The target was a TFIIEalpha/SarR/Rpc3 helix-turn-helix (HTH) domain-containing protein from a viral metagenome, and the sequence used may be one domain of it. Its site was a mostly helical surface, addressed by an 84-residue minibinder.

Target sequence: MPILAKHFFGINIADNHTIEQIVLDTLINNSCFNKNELAEQFNIKHPKLEQTLTHLASFGLIKCSKERCCIDENYLSSLSEKLKKMAG

Starting binder sequence: MSEEELEELKEELKELAPLAKELAREVVIEYLRKEGKEEGKELDEADEERAILISRAILYYQIRKTVKNKEDIDELEELFLSLI

Co-folded model of the target and the binder:
Amino acid sequence: MPILAKHFFGINIADNHTIEQIVLDTLINNSCFNKNELAEQFNIKHPKLEQTLTHLASFGLIKCSKERCCIDENYLSSLSEKLKKMAG
Amino acid sequence: MSEEELEELKEELKELAPLAKELAREVVIEYLRKEGKEEGKELDEADEERAILISRAILYYQIRKTVKNKEDIDELEELFLSLI
């Protein structure tokens, strides 16, 4: 579990957005991750994991196949570039 | 990274955090429009929380592409979380 001890120690793990954060951070760190390994590593029930992945995919942040999920590198890069343009 | 480079990045992060939140709100608004929920530019509490999650993702993506040293990453994440 990628733990920011200050923030994750005080957070209820059942909180849905906290699980989404962990999953999204993991995918950002690894580009792609196997769904079963993701569930196993973070002790996420499969129905909850599928709900989480579907929600993240609906924003265009990730793309999932049957067995694997990957970040949408092009989309995240475009958001990062847009952010830099907004800052000047 | 040097201490000077880290401090410069911290100052940049302070400027980027509120902008990342604005950009994340645009992402959530576009999602809601695709869902046919044509809410104005006002987001309810649940969608504001989603915007915060997305803003963190954008900034974390930026940090992980730029910084390799784990201690520096941890320090930047601590600052980032205090800003949002």

The site took in three helical stretches of the target, H17 to N29, H55 to F59 and E73 to A87, along with L61 in a loop and I71 in a strand. The binder faced it with helices 1 and 2. All structures and binding outcomes here were predicted by computer, and none was measured. Each design was built on the best design so far and compared with it.

With a change of V to W at position 27, in helix 1, predicted affinity fell sharply. Valine had only grazed the target's F59, Y75 and L79. Tryptophan settled against Y75 and L79, but the binder's L23 lost the target's L83, and its Y61 lost E73 and S80. The large ring may have forced the surrounding interface out of place.

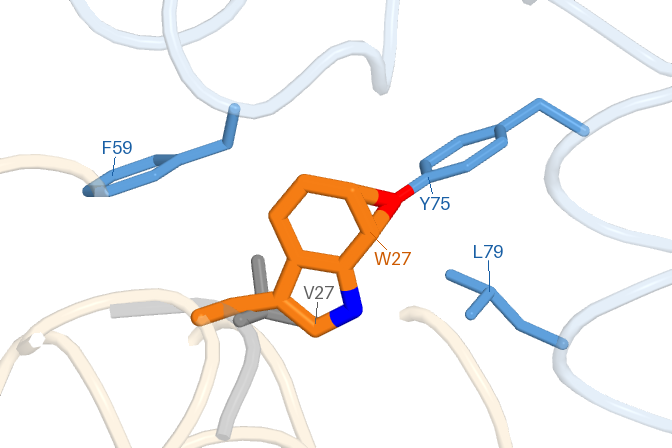
V to W at position 27 with target F59, Y75 and L79, showing the old side chain in gray, the new one in orange and target residues in blue. Here and below, any dashes link polar atoms that lie close in one sampled model; only those that persist from model to model count as bonds in the text.

The effect of E to Q at position 26, also in helix 1, was predicted binding comparable to the best design so far. Glutamate had formed a salt bridge with the target's K82, whereas neutral glutamine found no lasting partner. That charge pair apparently contributed little, and the change was not kept.

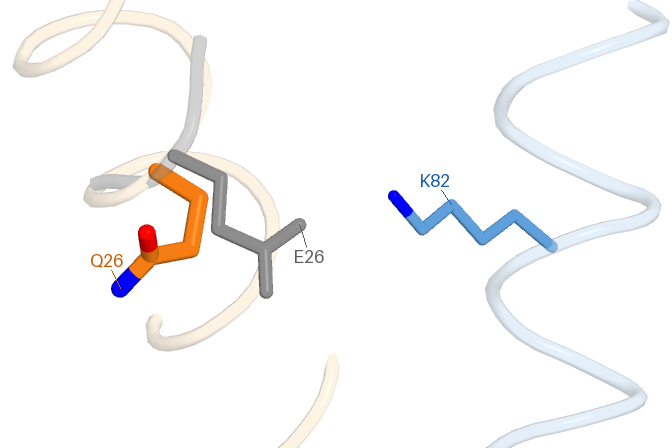
E to Q at position 26, with target K82.

Under A to L at position 57, in helix 2, modelled binding was worse. Alanine had rested against the target's L24, and leucine met L61 instead. Nearby, the binder's R56 lost its salt bridge to D25, and its Y60 lost D25 and a hydrogen bond to N29. The longer side chain probably held helix 2 away from these polar target residues.

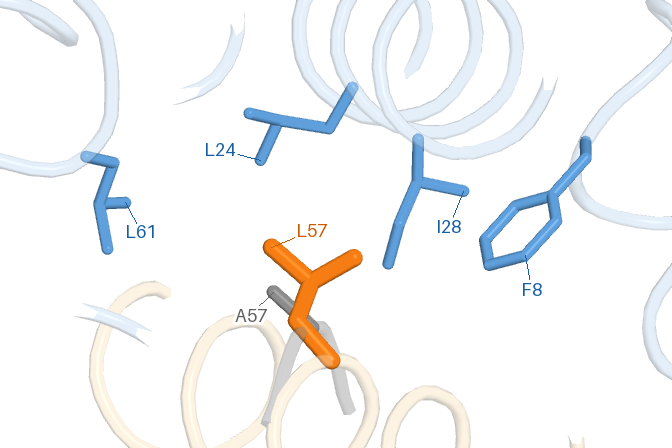
A to L at position 57, with target F8, L24, I28 and L61.

When the binder took on V to L at position 28, in helix 1, its predicted engagement was preserved. Leucine made fuller contact with the target's F59, and the binder's V27 gained L79, but its Y61 and Q62 both let go of S80. These shifts may have offset each other, and valine stayed.

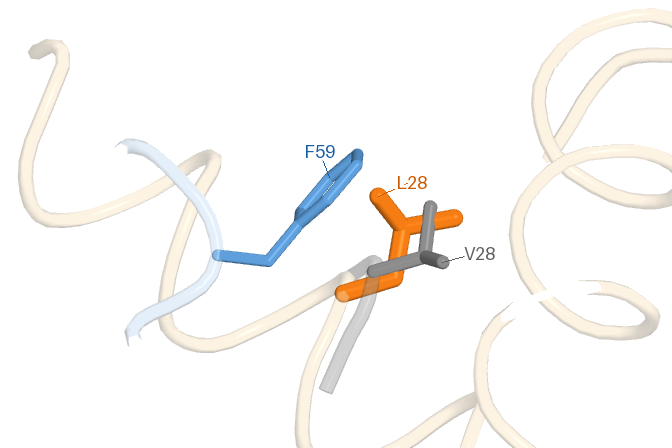
V to L at position 28, with target F59.

With L to I at position 16, in helix 1, expected affinity stayed about level. Leucine had lain against the target's L83, while isoleucine only brushed L83 and A87. A looser hydrophobic contact seemed tolerable at this end of the site, but offered no reason to replace leucine.

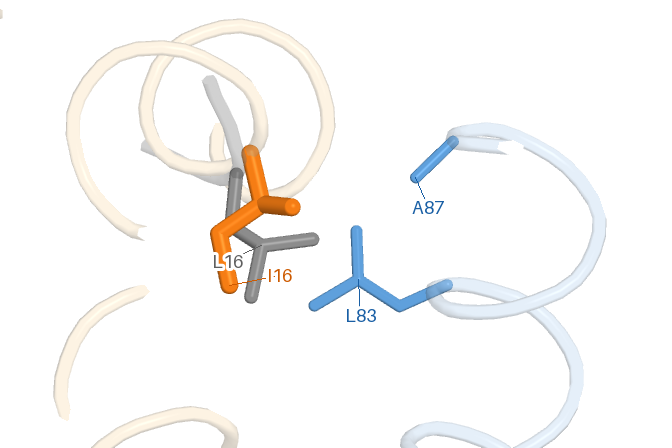
L to I at position 16, with target L83 and A87.

Changing Y to H at position 31, in helix 1, improved predicted engagement. Both rings lay against the target's S58 and F59, and the only other difference was that the binder's Y61 left S80, so the contacts did not explain the gain. The smaller, more polar ring may simply have fitted this edge better. This became the best design so far, and H31 was carried forward.

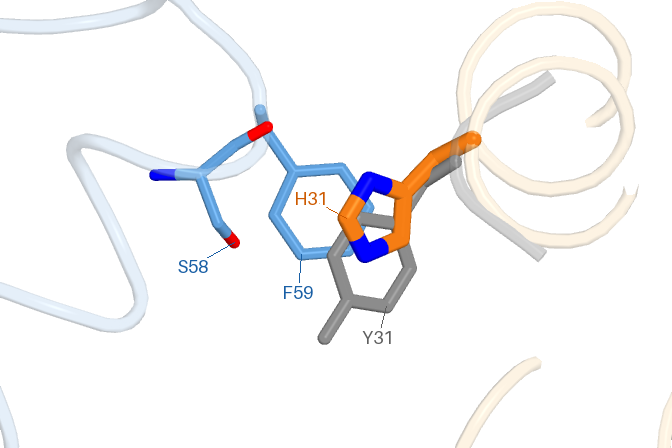
Y to H at position 31, with target S58 and F59.

Under Q to N at position 62, in helix 2, computed binding was essentially unaffected. Glutamine had been only loosely near the target's S80 and K84. The shorter asparagine hydrogen-bonded to S80, while the binder's Y61 lost I28 and its hydrogen bond to S77. The new bond brought no net benefit, and glutamine was retained.

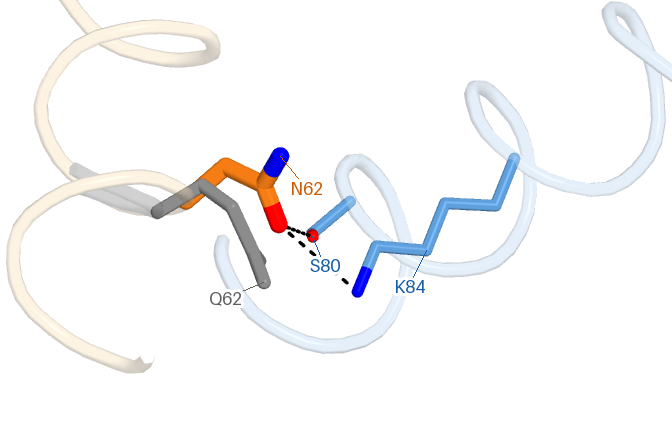
Q to N at position 62, with target S80 and K84.

When the binder took on H to Y at position 31 together with L to Q at position 59, in helix 2, its predicted engagement was severely impaired. The restored tyrosine still met the target's S58 and F59, and glutamine gave up leucine's faint contact with L83. The binder's R56, Y60 and Y61 lost Q21, N29 and I28, respectively. Undoing the histidine probably cost something, but the pair did not show how the loss was divided.

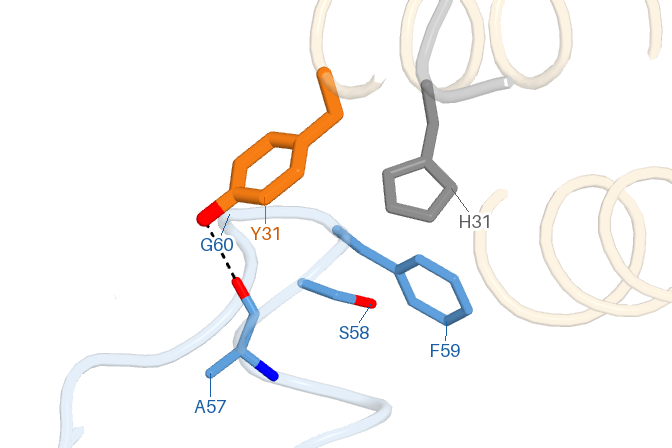
H to Y at position 31, with target A57, S58, F59 and G60.

With L to N at position 59 alone, predicted affinity decreased. Asparagine had no stable target contact, and the binder's Y61 gained contact with the target's S77 but lost I28, I71 and its hydrogen bond to E73. Since leucine had scarcely reached the target, its value may have been indirect, as a hydrophobic support for the binder's helices that a polar amide could not provide.

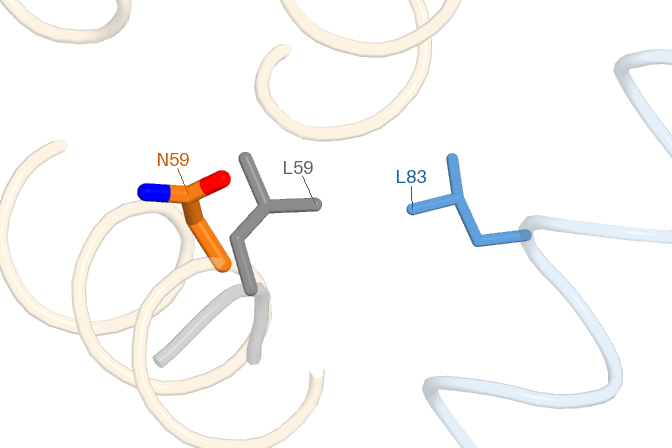
L to N at position 59, with target L83.

The combined effect of I to P at position 54 and L to T at position 59, both in helix 2, was a large reduction in modelled engagement. Proline kept isoleucine's contact with the target's F59, while threonine found no partner. The binder's R50 lost its salt bridge to E20 and its close fit against H55, and its L53 lost Q21, although V27 and A57 gained hydrophobic contacts. Proline tends to distort helices, and position 59 had again become polar, so either change could have contributed.

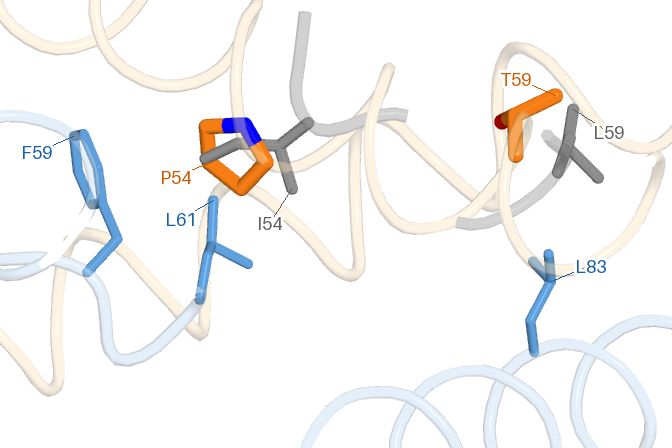
I to P at position 54 and L to T at position 59, with target F59, L61 and L83.

Under E to K at position 49 and R to Y at position 56, both in helix 2, predicted binding was worse. Lysine lost glutamate's marginal contact with the target's H17. Tyrosine reached L4 and hydrogen-bonded to D25, but gave up arginine's contact with Q21 and its salt bridge to D25. New binder contacts with the target's I3 and L4 came alongside the binder's Y61 losing I28 and E73. Removing the positive charge beside D25 was a plausible cause, though it was not tested alone.

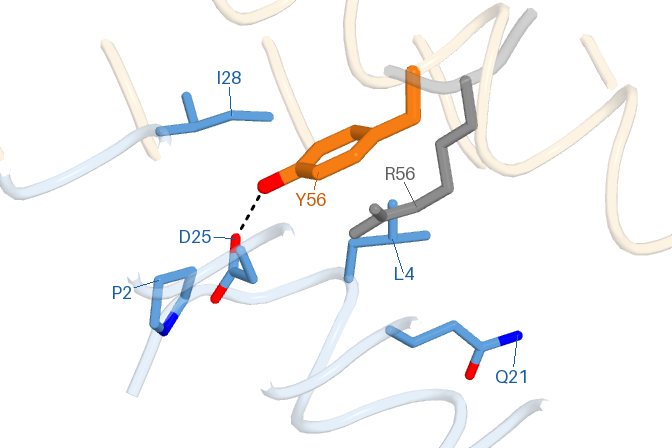
R to Y at position 56, with target P2, L4, Q21, D25 and I28.

When the binder took on A to K at position 20 and L to E at position 23, both in helix 1, predicted engagement was far poorer, and the complex could not be modelled reliably. Alanine had sat against the target's L83, and leucine among L79, K82, L83 and M86. The new contacts were unknown, but placing charged groups on this largely hydrophobic patch was probably costly.

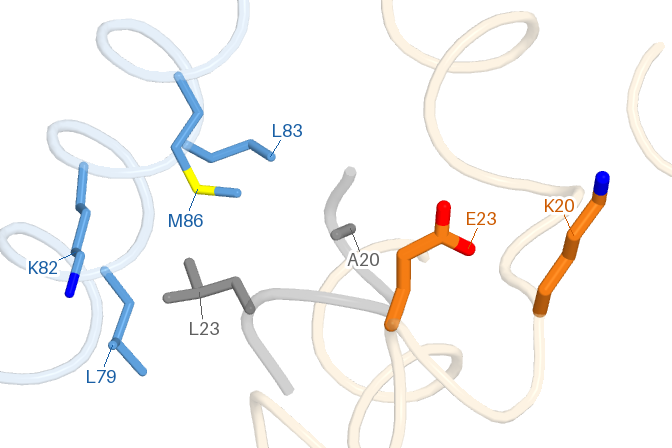
A to K at position 20 and L to E at position 23, laid onto the earlier design's pose, with target L79, K82, L83 and M86.

With Y to A at position 61, in helix 2, expected affinity dropped. Tyrosine had lain against the target's I28, I71 and L76 and hydrogen-bonded to E73 and S77. Alanine barely reached I28 and L76. The binder's R64 traded its bond to N29 for E73 and the backbone of I28, which apparently did not make up for the missing ring and hydroxyl.

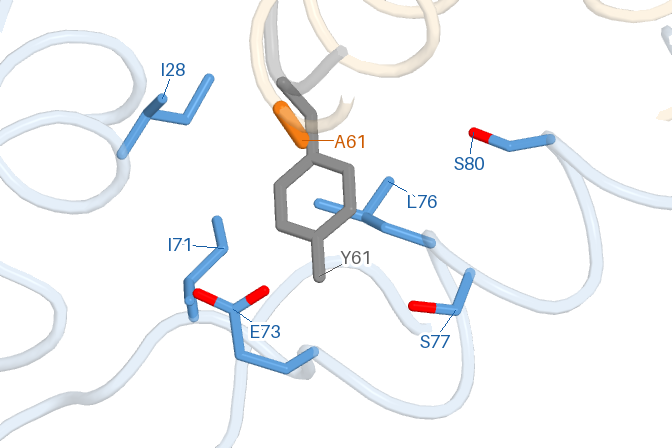
Y to A at position 61, with target I28, I71, E73, L76, S77 and S80.

Changing Y to M at position 61 reduced predicted engagement. Methionine touched the target's E73 and L76 but made neither of tyrosine's hydrogen bonds, and the binder's A57, Y60 and R64 lost L24, D25 and N29, respectively. Taken with the alanine result, this suggested that the position needed more than hydrophobic bulk, probably tyrosine's flat shape, its polar tip or both.

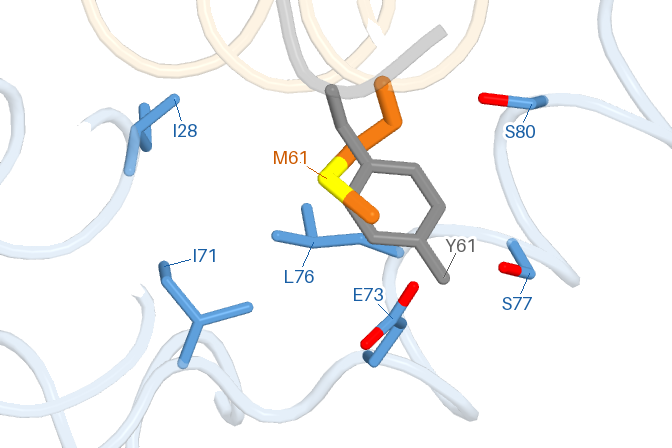
Y to M at position 61, with target I28, I71, E73, L76, S77 and S80.

Under L to K at position 23, in helix 1, modelled binding was much worse. Lysine still lay along the target's L79 and L83, but lost M86 and brought a positive charge close to K82. The binder's E26 also lost its salt bridge to K82. Charge repulsion and a poorer hydrophobic fit were likely reasons, consistent with the earlier design that carried glutamate here.

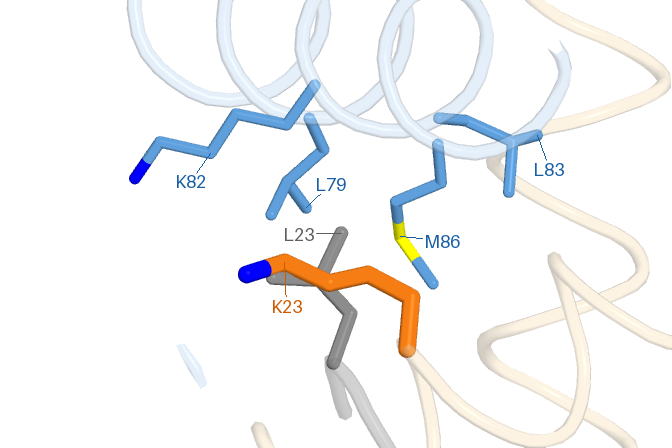
L to K at position 23, with target L79, K82, L83 and M86.

When the binder took on R to Q at position 50 and Y to R at position 60, both in helix 2, its predicted engagement was enhanced. Glutamine kept the target's F59 but gave up the salt bridge to E20 and the contacts with H55. Arginine at position 60 preserved tyrosine's contact with D25 and I28 and its hydrogen bond to N29, and added a salt bridge to D25. The binder's R64 exchanged its bond to N29 for a salt bridge with E73. Better pairing with these acidic residues may have helped, though neither change was tested separately. Both were kept.

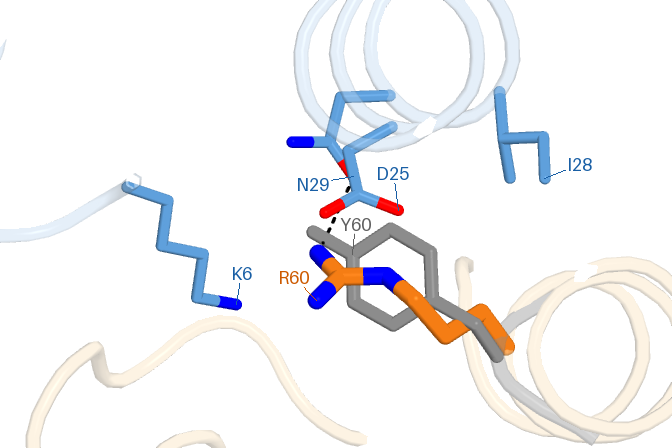
Y to R at position 60, with target K6, D25, I28 and N29.

That design was the best overall, combining Y to H at position 31, R to Q at position 50 and Y to R at position 60. It was predicted to bind far better than the start, with a confidently modelled interface in which H31 also hydrogen-bonded to the backbone of the target's S58.

Final binder sequence: MSEEELEELKEELKELAPLAKELAREVVIEHLRKEGKEEGKELDEADEEQAILISRAILRYQIRKTVKNKEDIDELEELFLSLI

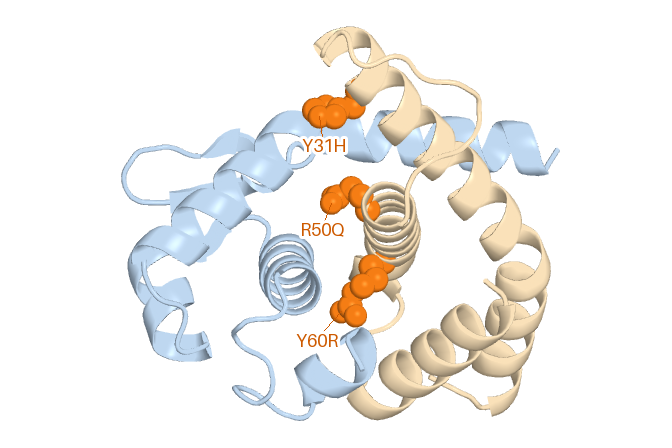
The whole final complex, with the target in pale blue, the binder in pale orange and side chains that differ from the start as orange spheres.

Overall, the predictions favored a snug hydrophobic center with polar and charged groups around it. On the binder's helix 1, they favored leucine at 23 against the target's L79, L83 and M86, a modest side chain such as valine at 27, and histidine over tyrosine at 31 beside S58 and F59. On helix 2, they favored a small alanine at 57 against L24, a supporting leucine at 59, and tyrosine at 61 for I71, L76 and E73. The best design also placed arginines at 56, 60 and 64 opposite the target's D25 and E73, with glutamine at 50, although their individual contributions were not isolated. Binder positions 16, 26, 28 and 62 tolerated conservative changes. The predictions argued against charge at 23, extra bulk at 27 or 57, polar residues at 59 and removal of the ring at 61, and less certainly against charge at 20 or proline at 54.